Client: The target is the IGFBP N-terminal domain of rat serine protease HTR4: VSLPCPDACDPTRCPPLPSCSAGSALVPDRCGCCQVCAAVEGQECGGARGRPCVPGLRCGAPFSREPSGRAWLGTCGCA

The starting antibody Fv, numbered sequentially along each chain, is: VH: EVQLQQSGAELVKPGASVKLSCTASGFLIWEYQIHWVKQRPEKGLEWIGRITPLWDIAKYDPKFQDKATITADTSSNTAYLQLSSLTSEDTAVYYCAGQQHLWIEYWGQGTTLTVSS VL: DIQMTQSPASLSASVGETVTITCRASGNIKKLLAWYQQKQGKSPQLLVYNANKLADGVPSRFSGSGSGTQYSLKINSLQPEDFGSYYCQHYRTLPWTFGGGTKLEIK

Predicted complex (target, then binder):
Amino acid sequence: VSLPCPDACDPTRCPPLPSCSAGSALVPDRCGCCQVCAAVEGQECGGARGRPCVPGLRCGAPFSREPSGRAWLGTCGCA
Amino acid sequence: EVQLQQSGAELVKPGASVKLSCTASGFLIWEYQIHWVKQRPEKGLEWIGRITPLWDIAKYDPKFQDKATITADTSSNTAYLQLSSLTSEDTAVYYCAGQQHLWIEYWGQGTTLTVSS
Amino acid sequence: DIQMTQSPASLSASVGETVTITCRASGNIKKLLAWYQQKQGKSPQLLVYNANKLADGVPSRFSGSGSGTQYSLKINSLQPEDFGSYYCQHYRTLPWTFGGGTKLEIK
Repeated sequence: VSLPCPDACDPTRCPPLPSCSAGSALVPDRCGCCQVCAAVEGQECGGARGRPCVPGLRCGAPFSREPSGRAWLGTCGCA
Repeated sequence: EVQLQQSGAELVKPGASVKLSCTASGFLIWEYQIHWVKQRPEKGLEWIGRITPLWDIAKYDPKFQDKATITADTSSNTAYLQLSSLTSEDTAVYYCAGQQHLWIEYWGQGTTLTVSS
Repeated sequence: DIQMTQSPASLSASVGETVTITCRASGNIKKLLAWYQQKQGKSPQLLVYNANKLADGVPSRFSGSGSGTQYSLKINSLQPEDFGSYYCQHYRTLPWTFGGGTKLEIK
């Protein structure tokens, strides 16, 4: 599910920083190159960049295909 | 106030293992990456490695890959550095440091480790 | 691995003088470089990030510059509190590495 991480980060390829939902924060992505908002309950997680859920939630069903077709999206929820 | 509070000084014998701790206050470590840095007086600062607590992924300088194990516990807001098979070369001050962006921004106060027969 | 060569290793200067410390990287680090100050018996503190951006609370007498493989830290009009050790550090690729340090002493 996760893509391999690059040897060197390129900060210029990071998306603009978004505002995060209440209960969330900007966190490192899987590779530690860019920041993403951690997903709260009911939000989409996973994808090509590897968006994590906030602590205490898991990235699970329902699953869908990212619009790019490159990765799967899950939904954050309780275990 | 943002702080990284490290565990107290350790005096250990060669061949033993030790686990140093680094507890954050004023911020949550799952939002950060936590680094460990070794300092000996004549050797300056050496990067040991880092952990991304939310992902539970640790990366190491190859020089320390067989010496160090970095872990974190988000529920206690604490990161750890375990050093194994201690020798006199491991005598140093060890810092934990917090990275919110791409650079280290906060440093703990350091823990002195003395390995002595 | 990218290595940082920092010079000078030690430097004596008087209050009021201007000093420059340099770091050379063994490969292009694209301004992904920080400078840290460490006073005797204390932990390091961030001065500059991204080669030329001052960290919050750092006096404007500090400035960083450089690109590619060549970087410098300039301290104008030295103050008594500026004496200590200075380290550069790149964060371009793993492993991260520090320069060897520069000890800035009062003359």

Consultant: All structures and binding effects discussed here are computed, not measured.

Client: What do heavy Arg50Asn and Leu54Phe do?

Consultant: Computed binding goes down. Heavy Arg50 hydrogen-bonds to the backbone of target Cys31, while the shorter Asn makes no steady contact. Heavy Phe54 keeps target Val27 and Pro52 but loses Pro55. Either loss could matter, and the starting design remains the reference.

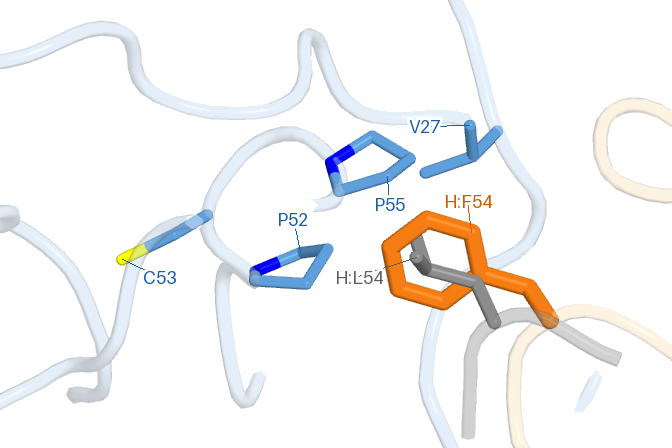
Heavy Leu54Phe beside target Val27, Pro52 and Pro55, with the old side chain gray, the new one orange and the target blue. Each close-up shows one of several predicted models, with close polar atoms joined by dashes; the discussion ignores those that don't recur across predictions.

Client: And heavy Thr52Met with Trp55Asp?

Consultant: The calculation disfavors this design. Heavy Trp55 lies against target Asp29, Arg30, Gly50, Arg51 and Pro52, and hydrogen-bonds to the backbone of Pro28 and Asp29. The small Asp only grazes Arg30 and Pro52. Heavy Met52 trades target Pro28 for Arg30, but removing the broad indole ring is the likelier cost.

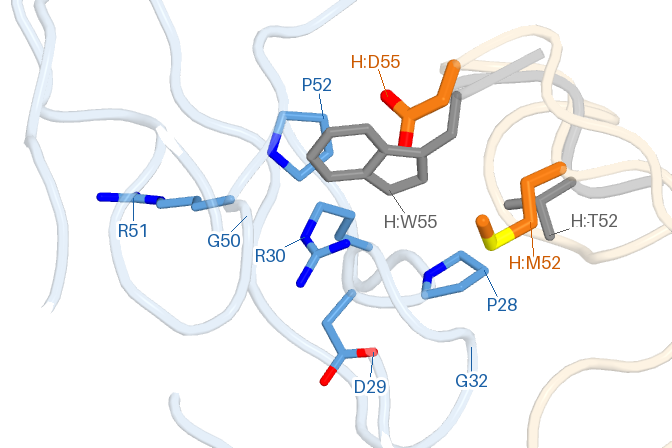
Heavy Trp55Asp and Thr52Met near target Pro28, Asp29, Arg30 and Pro52.

Client: How about heavy Gln33Ile with light Thr93Ser?

Consultant: Computed binding goes up, and both substitutions enter the reference. Heavy Ile33 rests on target Pro28 as Gln did, and its hydrocarbon side chain plausibly suits that nonpolar ring better. Light Ser93 keeps target Ala8 but drops a hydrogen bond to the Asp7 backbone. Heavy Leu102 also gains contact with target Cys33.

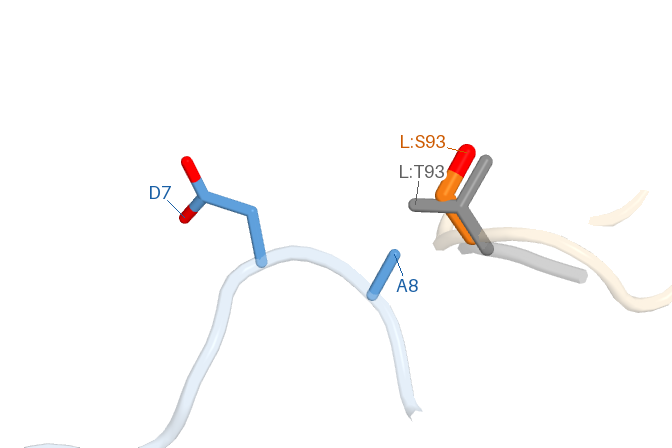
Light Thr93Ser beside target Asp7 and Ala8.

Client: What about heavy Leu54Tyr and Leu102Ile with light Arg92Leu?

Consultant: Computed binding drops sharply, and the pose shifts. Heavy Tyr54 gains a hydrogen bond to the target Cys53 backbone but loses Val27 and Pro55. Heavy Ile102 only brushes target Pro11 and Cys33, where Leu made firm contact. Light Leu92 touches target Asp10, but its side chain cannot replace Arg's hydrogen bond to the Cys9 backbone. A new salt bridge between light Lys30 and target Asp10 evidently does not compensate.

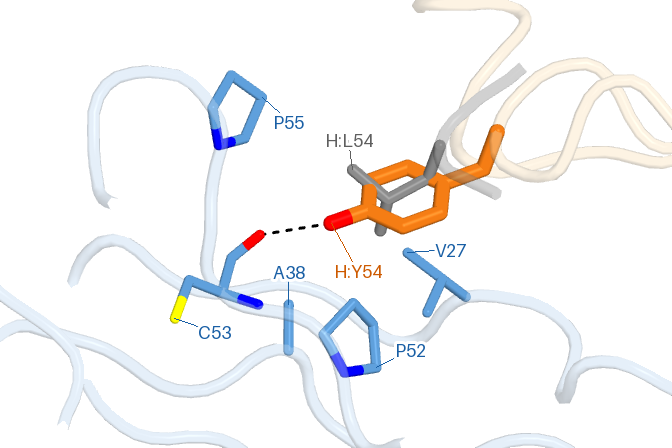
Heavy Leu54Tyr among target Val27, Pro52, Cys53 and Pro55.

Client: What happens with heavy Glu31Ile and Tyr32Phe?

Consultant: Computed binding is about the same, so the reference stays. Heavy position 31 still meets target Ala25, and position 32 still only grazes Pro28. Neither the acid nor the hydroxyl appears essential.

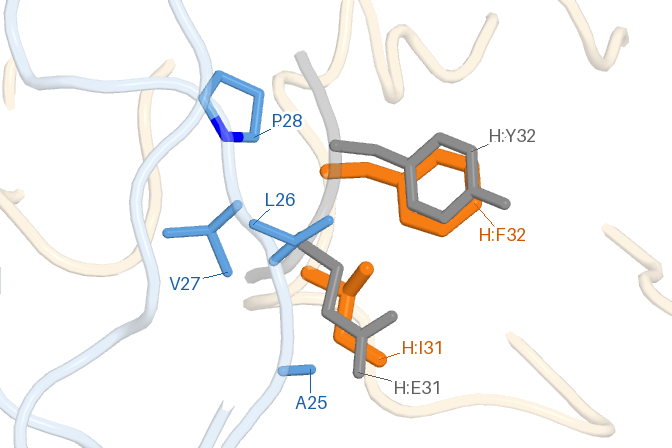
Heavy Glu31Ile and Tyr32Phe near target Ala25 and Pro28.

Client: And heavy Thr52Lys with Leu102Ile?

Consultant: This design is strongly disfavored by the calculation. No reliable pose emerges, so the new contacts are unknown. In the reference, heavy Thr52 meets target Pro28, and heavy Leu102 meets Pro11 and Cys33. A charge near target Arg30 or the altered branching at heavy 102 might be responsible.

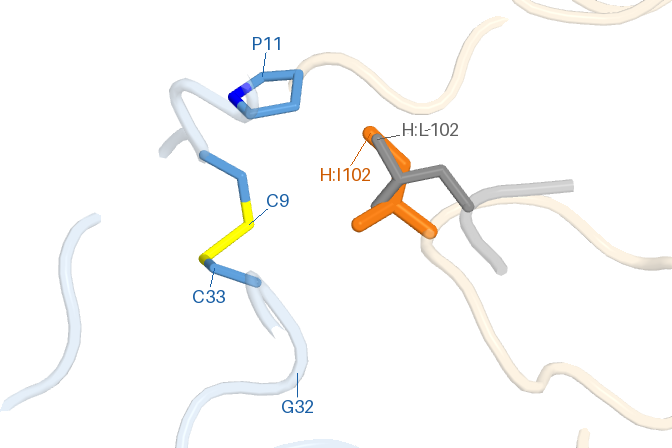
Heavy Leu102Ile near target Pro11 and Cys33.

Client: How do heavy Tyr32Arg and light Leu94Val fare?

Consultant: Computed binding hardly moves, and neither is kept. Heavy Arg32 skims target Pro28 as Tyr did, while light Val94 loses a faint contact with target Asp7. Both side chains seem peripheral.

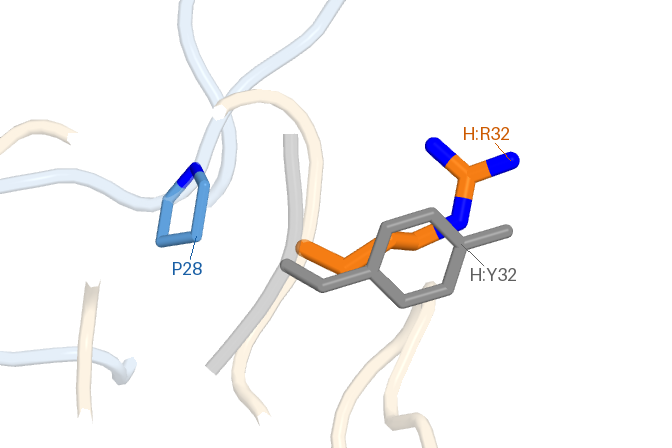
Heavy Tyr32Arg beside target Pro28.

Client: What of heavy Ile33Pro with light Arg92Tyr?

Consultant: The calculation disfavors the pair. Light Tyr92 leans on target Ala8 but gives up Arg's hydrogen bond to the Cys9 backbone. Heavy Pro33 still touches target Pro28, though proline may constrain its own backbone awkwardly. Contacts from heavy Ile57 to target Arg30 and heavy Leu102 to target Cys33 also disappear.

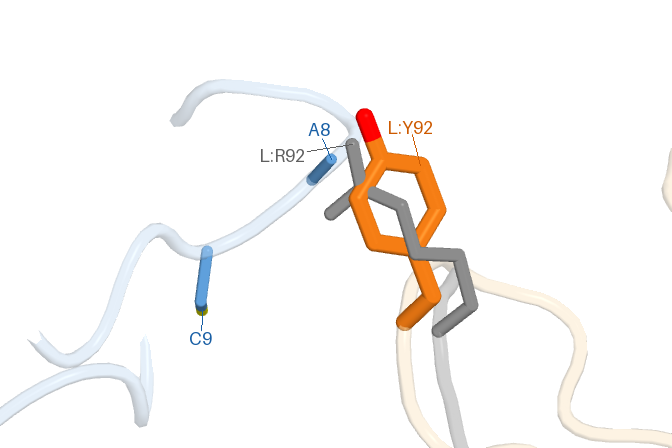
Light Arg92Tyr beside target Ala8 and Cys9.

Client: And heavy Glu31Gln with light Ser93Thr?

Consultant: Computed binding is essentially unchanged, so the reference stands. Heavy Gln31 keeps target Ala25, and light Thr93 keeps target Ala8. Since restoring Thr makes little apparent difference, heavy Ile33 probably explains the earlier gain.

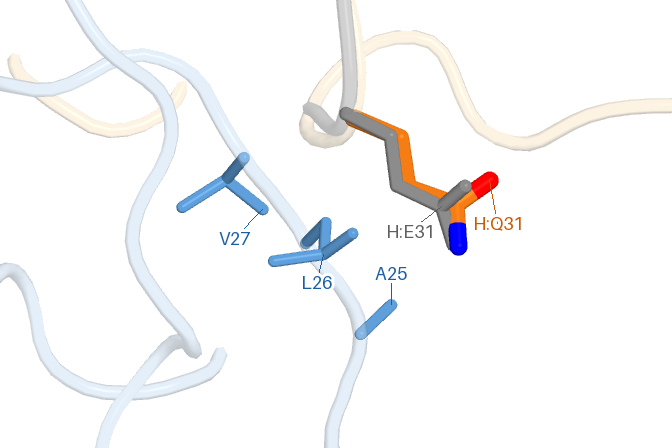
Heavy Glu31Gln near target Ala25.

Client: What do heavy Thr52Leu, Gln100Tyr and His101Gly do together?

Consultant: The calculation favors them, and this design becomes the reference. Heavy Leu52 moves from target Pro28 to Arg30 and Gly32, and heavy Ile33 also reaches Gly32. Heavy Tyr100 makes a backbone hydrogen bond to target Gln35, which its predecessor only grazed, while heavy Gly101 loses a faint touch there. Fuller nonpolar packing on the target loop may help, but no single substitution can be credited.

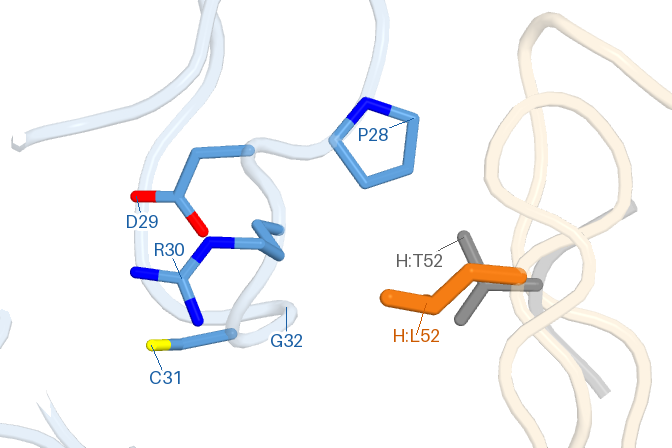
Heavy Thr52Leu against the target stretch from Pro28 to Gly32.

Client: How about heavy Tyr100Arg with light Leu32Asp?

Consultant: Computed binding stays about level, and neither is adopted. Heavy Arg100 swaps the bond to target Gln35 for one to the Leu26 backbone. Light Asp32 loses target Pro11, and the hydrogen bonds from heavy Trp55 to target Asp29 and light Arg92 to target Cys9 vanish. The contacts do not explain why this costs so little.

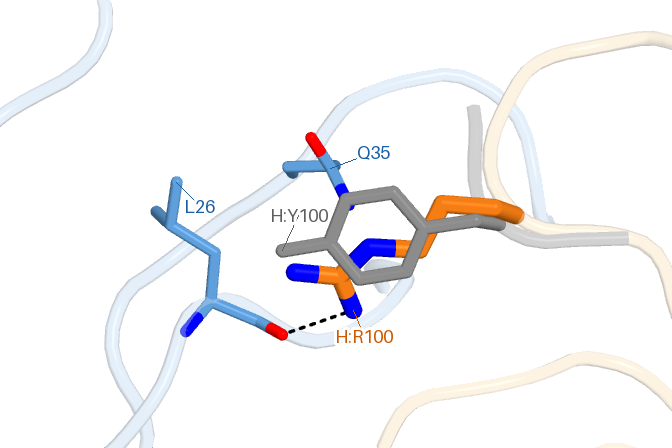
Heavy Tyr100Arg near target Leu26 and Gln35.

Client: And heavy Glu31Tyr with Leu54Ile?

Consultant: Computed binding goes down. Heavy Ile54 preserves Leu's contacts with target Val27, Pro52 and Pro55. Heavy Tyr31 still meets target Ala25, but heavy Trp30 loses its contact with that residue, perhaps crowded by the added ring.

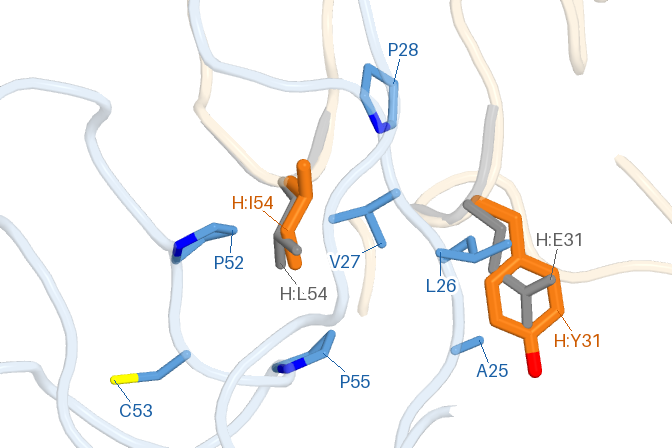
Heavy Leu54Ile and Glu31Tyr near target Ala25, Val27, Pro52 and Pro55.

Client: What about heavy Glu31Asp and Arg50Asp with light Leu94Arg?

Consultant: Computed binding falls steeply, with no trustworthy pose. In the reference, heavy Glu31 touches target Ala25, light Leu94 bonds backbone to backbone with target Asp7, and heavy Arg50 bonds to the target Cys31 backbone. Replacing that Arg, a hydrogen-bond donor, with a short acid is a plausible but unproven cause.

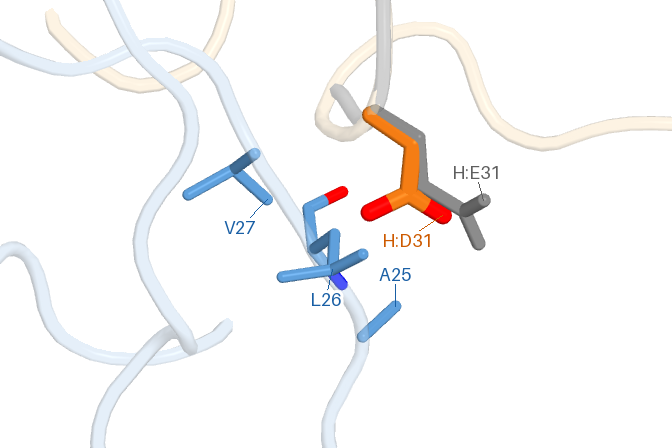
Heavy Glu31Asp near target Ala25, with the variant laid onto the reference pose.

Client: And heavy Tyr32Asn, Ile33Thr and Leu52Asp?

Consultant: The calculation strongly disfavors them and cannot place the antibody with confidence. Heavy Tyr32 only skims the target, but heavy Ile33 and Leu52 together cover target Pro28, Arg30 and Gly32. Smaller, polar replacements probably undo that packing, even with Arg30 nearby as a potential partner for Asp.

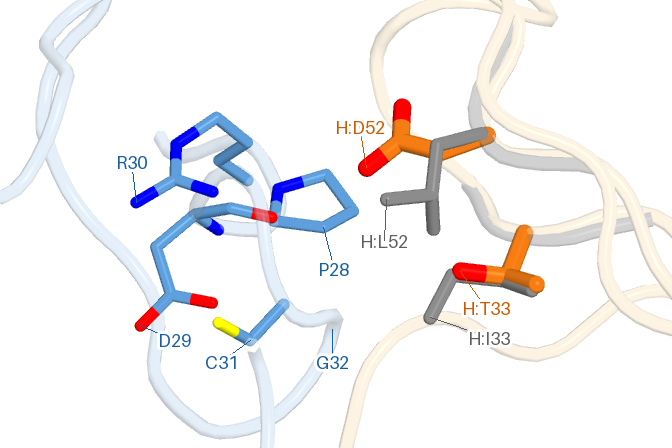
Heavy Leu52Asp and Ile33Thr near target Pro28, Arg30 and Gly32, with the variant laid onto the reference pose.

Client: How do heavy Leu54Arg and Tyr100Phe fare?

Consultant: Computed binding goes down by a wide margin. Heavy Phe100 keeps the backbone bond to target Gln35 and adds packing there, so suspicion falls on heavy Arg54. Like Tyr at that position, it bonds to the target Cys53 backbone but abandons Val27 and Pro55, apparently a poor trade on this nonpolar patch.

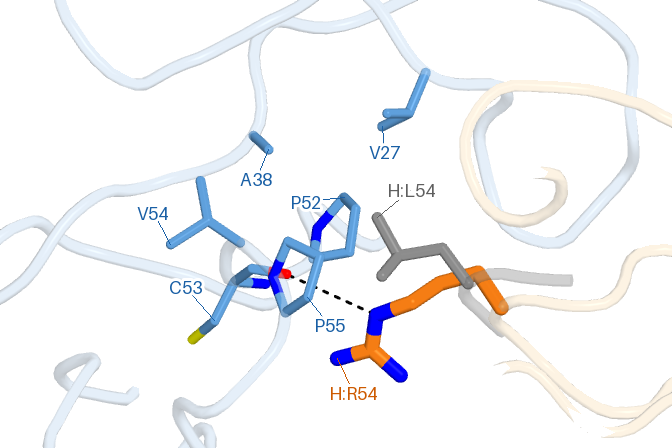
Heavy Leu54Arg among target Val27, Pro52, Cys53 and Pro55.

Client: What do heavy Leu54Ile and Glu105Lys do?

Consultant: The calculation favors this design, which becomes the reference. Heavy Ile54 holds target Val27, Pro52 and Pro55 as Leu did, and heavy 105 makes no steady contact as either Glu or Lys. The contacts leave the gain unexplained. Ile54 also appeared in a disfavored design, so its partner substitution seems to matter.

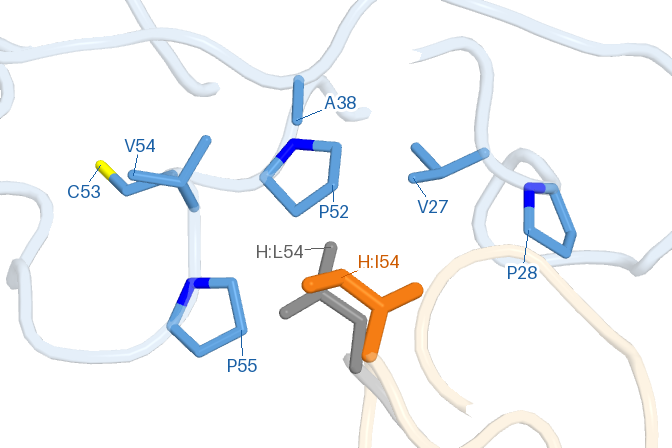
Heavy Leu54Ile among target Val27, Pro52 and Pro55.

Client: Which design is best overall?

Consultant: That one, with predicted binding far above the start and a confidently modelled interface. It carries heavy Gln33Ile, Thr52Leu, Leu54Ile, Gln100Tyr, His101Gly and Glu105Lys, plus light Thr93Ser: VH: EVQLQQSGAELVKPGASVKLSCTASGFLIWEYIIHWVKQRPEKGLEWIGRILPIWDIAKYDPKFQDKATITADTSSNTAYLQLSSLTSEDTAVYYCAGQYGLWIKYWGQGTTLTVSS VL: DIQMTQSPASLSASVGETVTITCRASGNIKKLLAWYQQKQGKSPQLLVYNANKLADGVPSRFSGSGSGTQYSLKINSLQPEDFGSYYCQHYRSLPWTFGGGTKLEIK

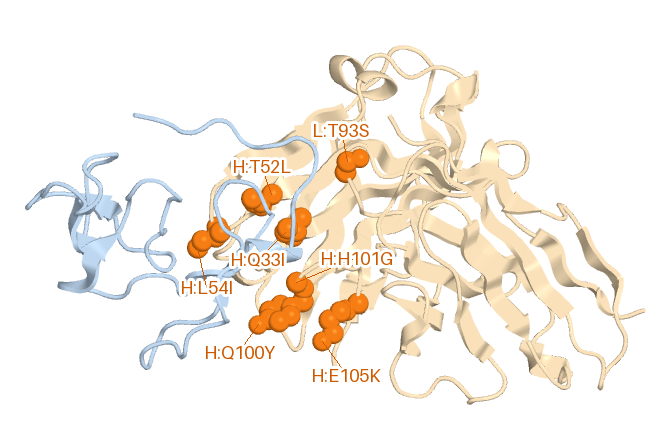
The whole final complex, with the target pale blue, the binder pale orange and side chains that differ from the start as orange spheres.

Client: What does this target want from a binder?

Consultant: The predictions favor nonpolar cover over target Val27 to Gly32 and Pro52 to Pro55. That means tryptophans at heavy 30 and 55, with branched aliphatic residues at heavy 33, 52, 54 and 57. They also favor keeping heavy Leu102 on target Pro11, and heavy Arg50 and light Arg92 as donors to the target backbone at Cys31 and Cys9.

Heavy 32 and 100 and light 93 look more tolerant, as does heavy 31 with Ile or Gln. Although the substitutions always come in combination, the predictions argue against charge at heavy 52, aromatic rings or Arg at heavy 54, a small acid at heavy 55, Ile at heavy 102, and replacing either of those two arginines.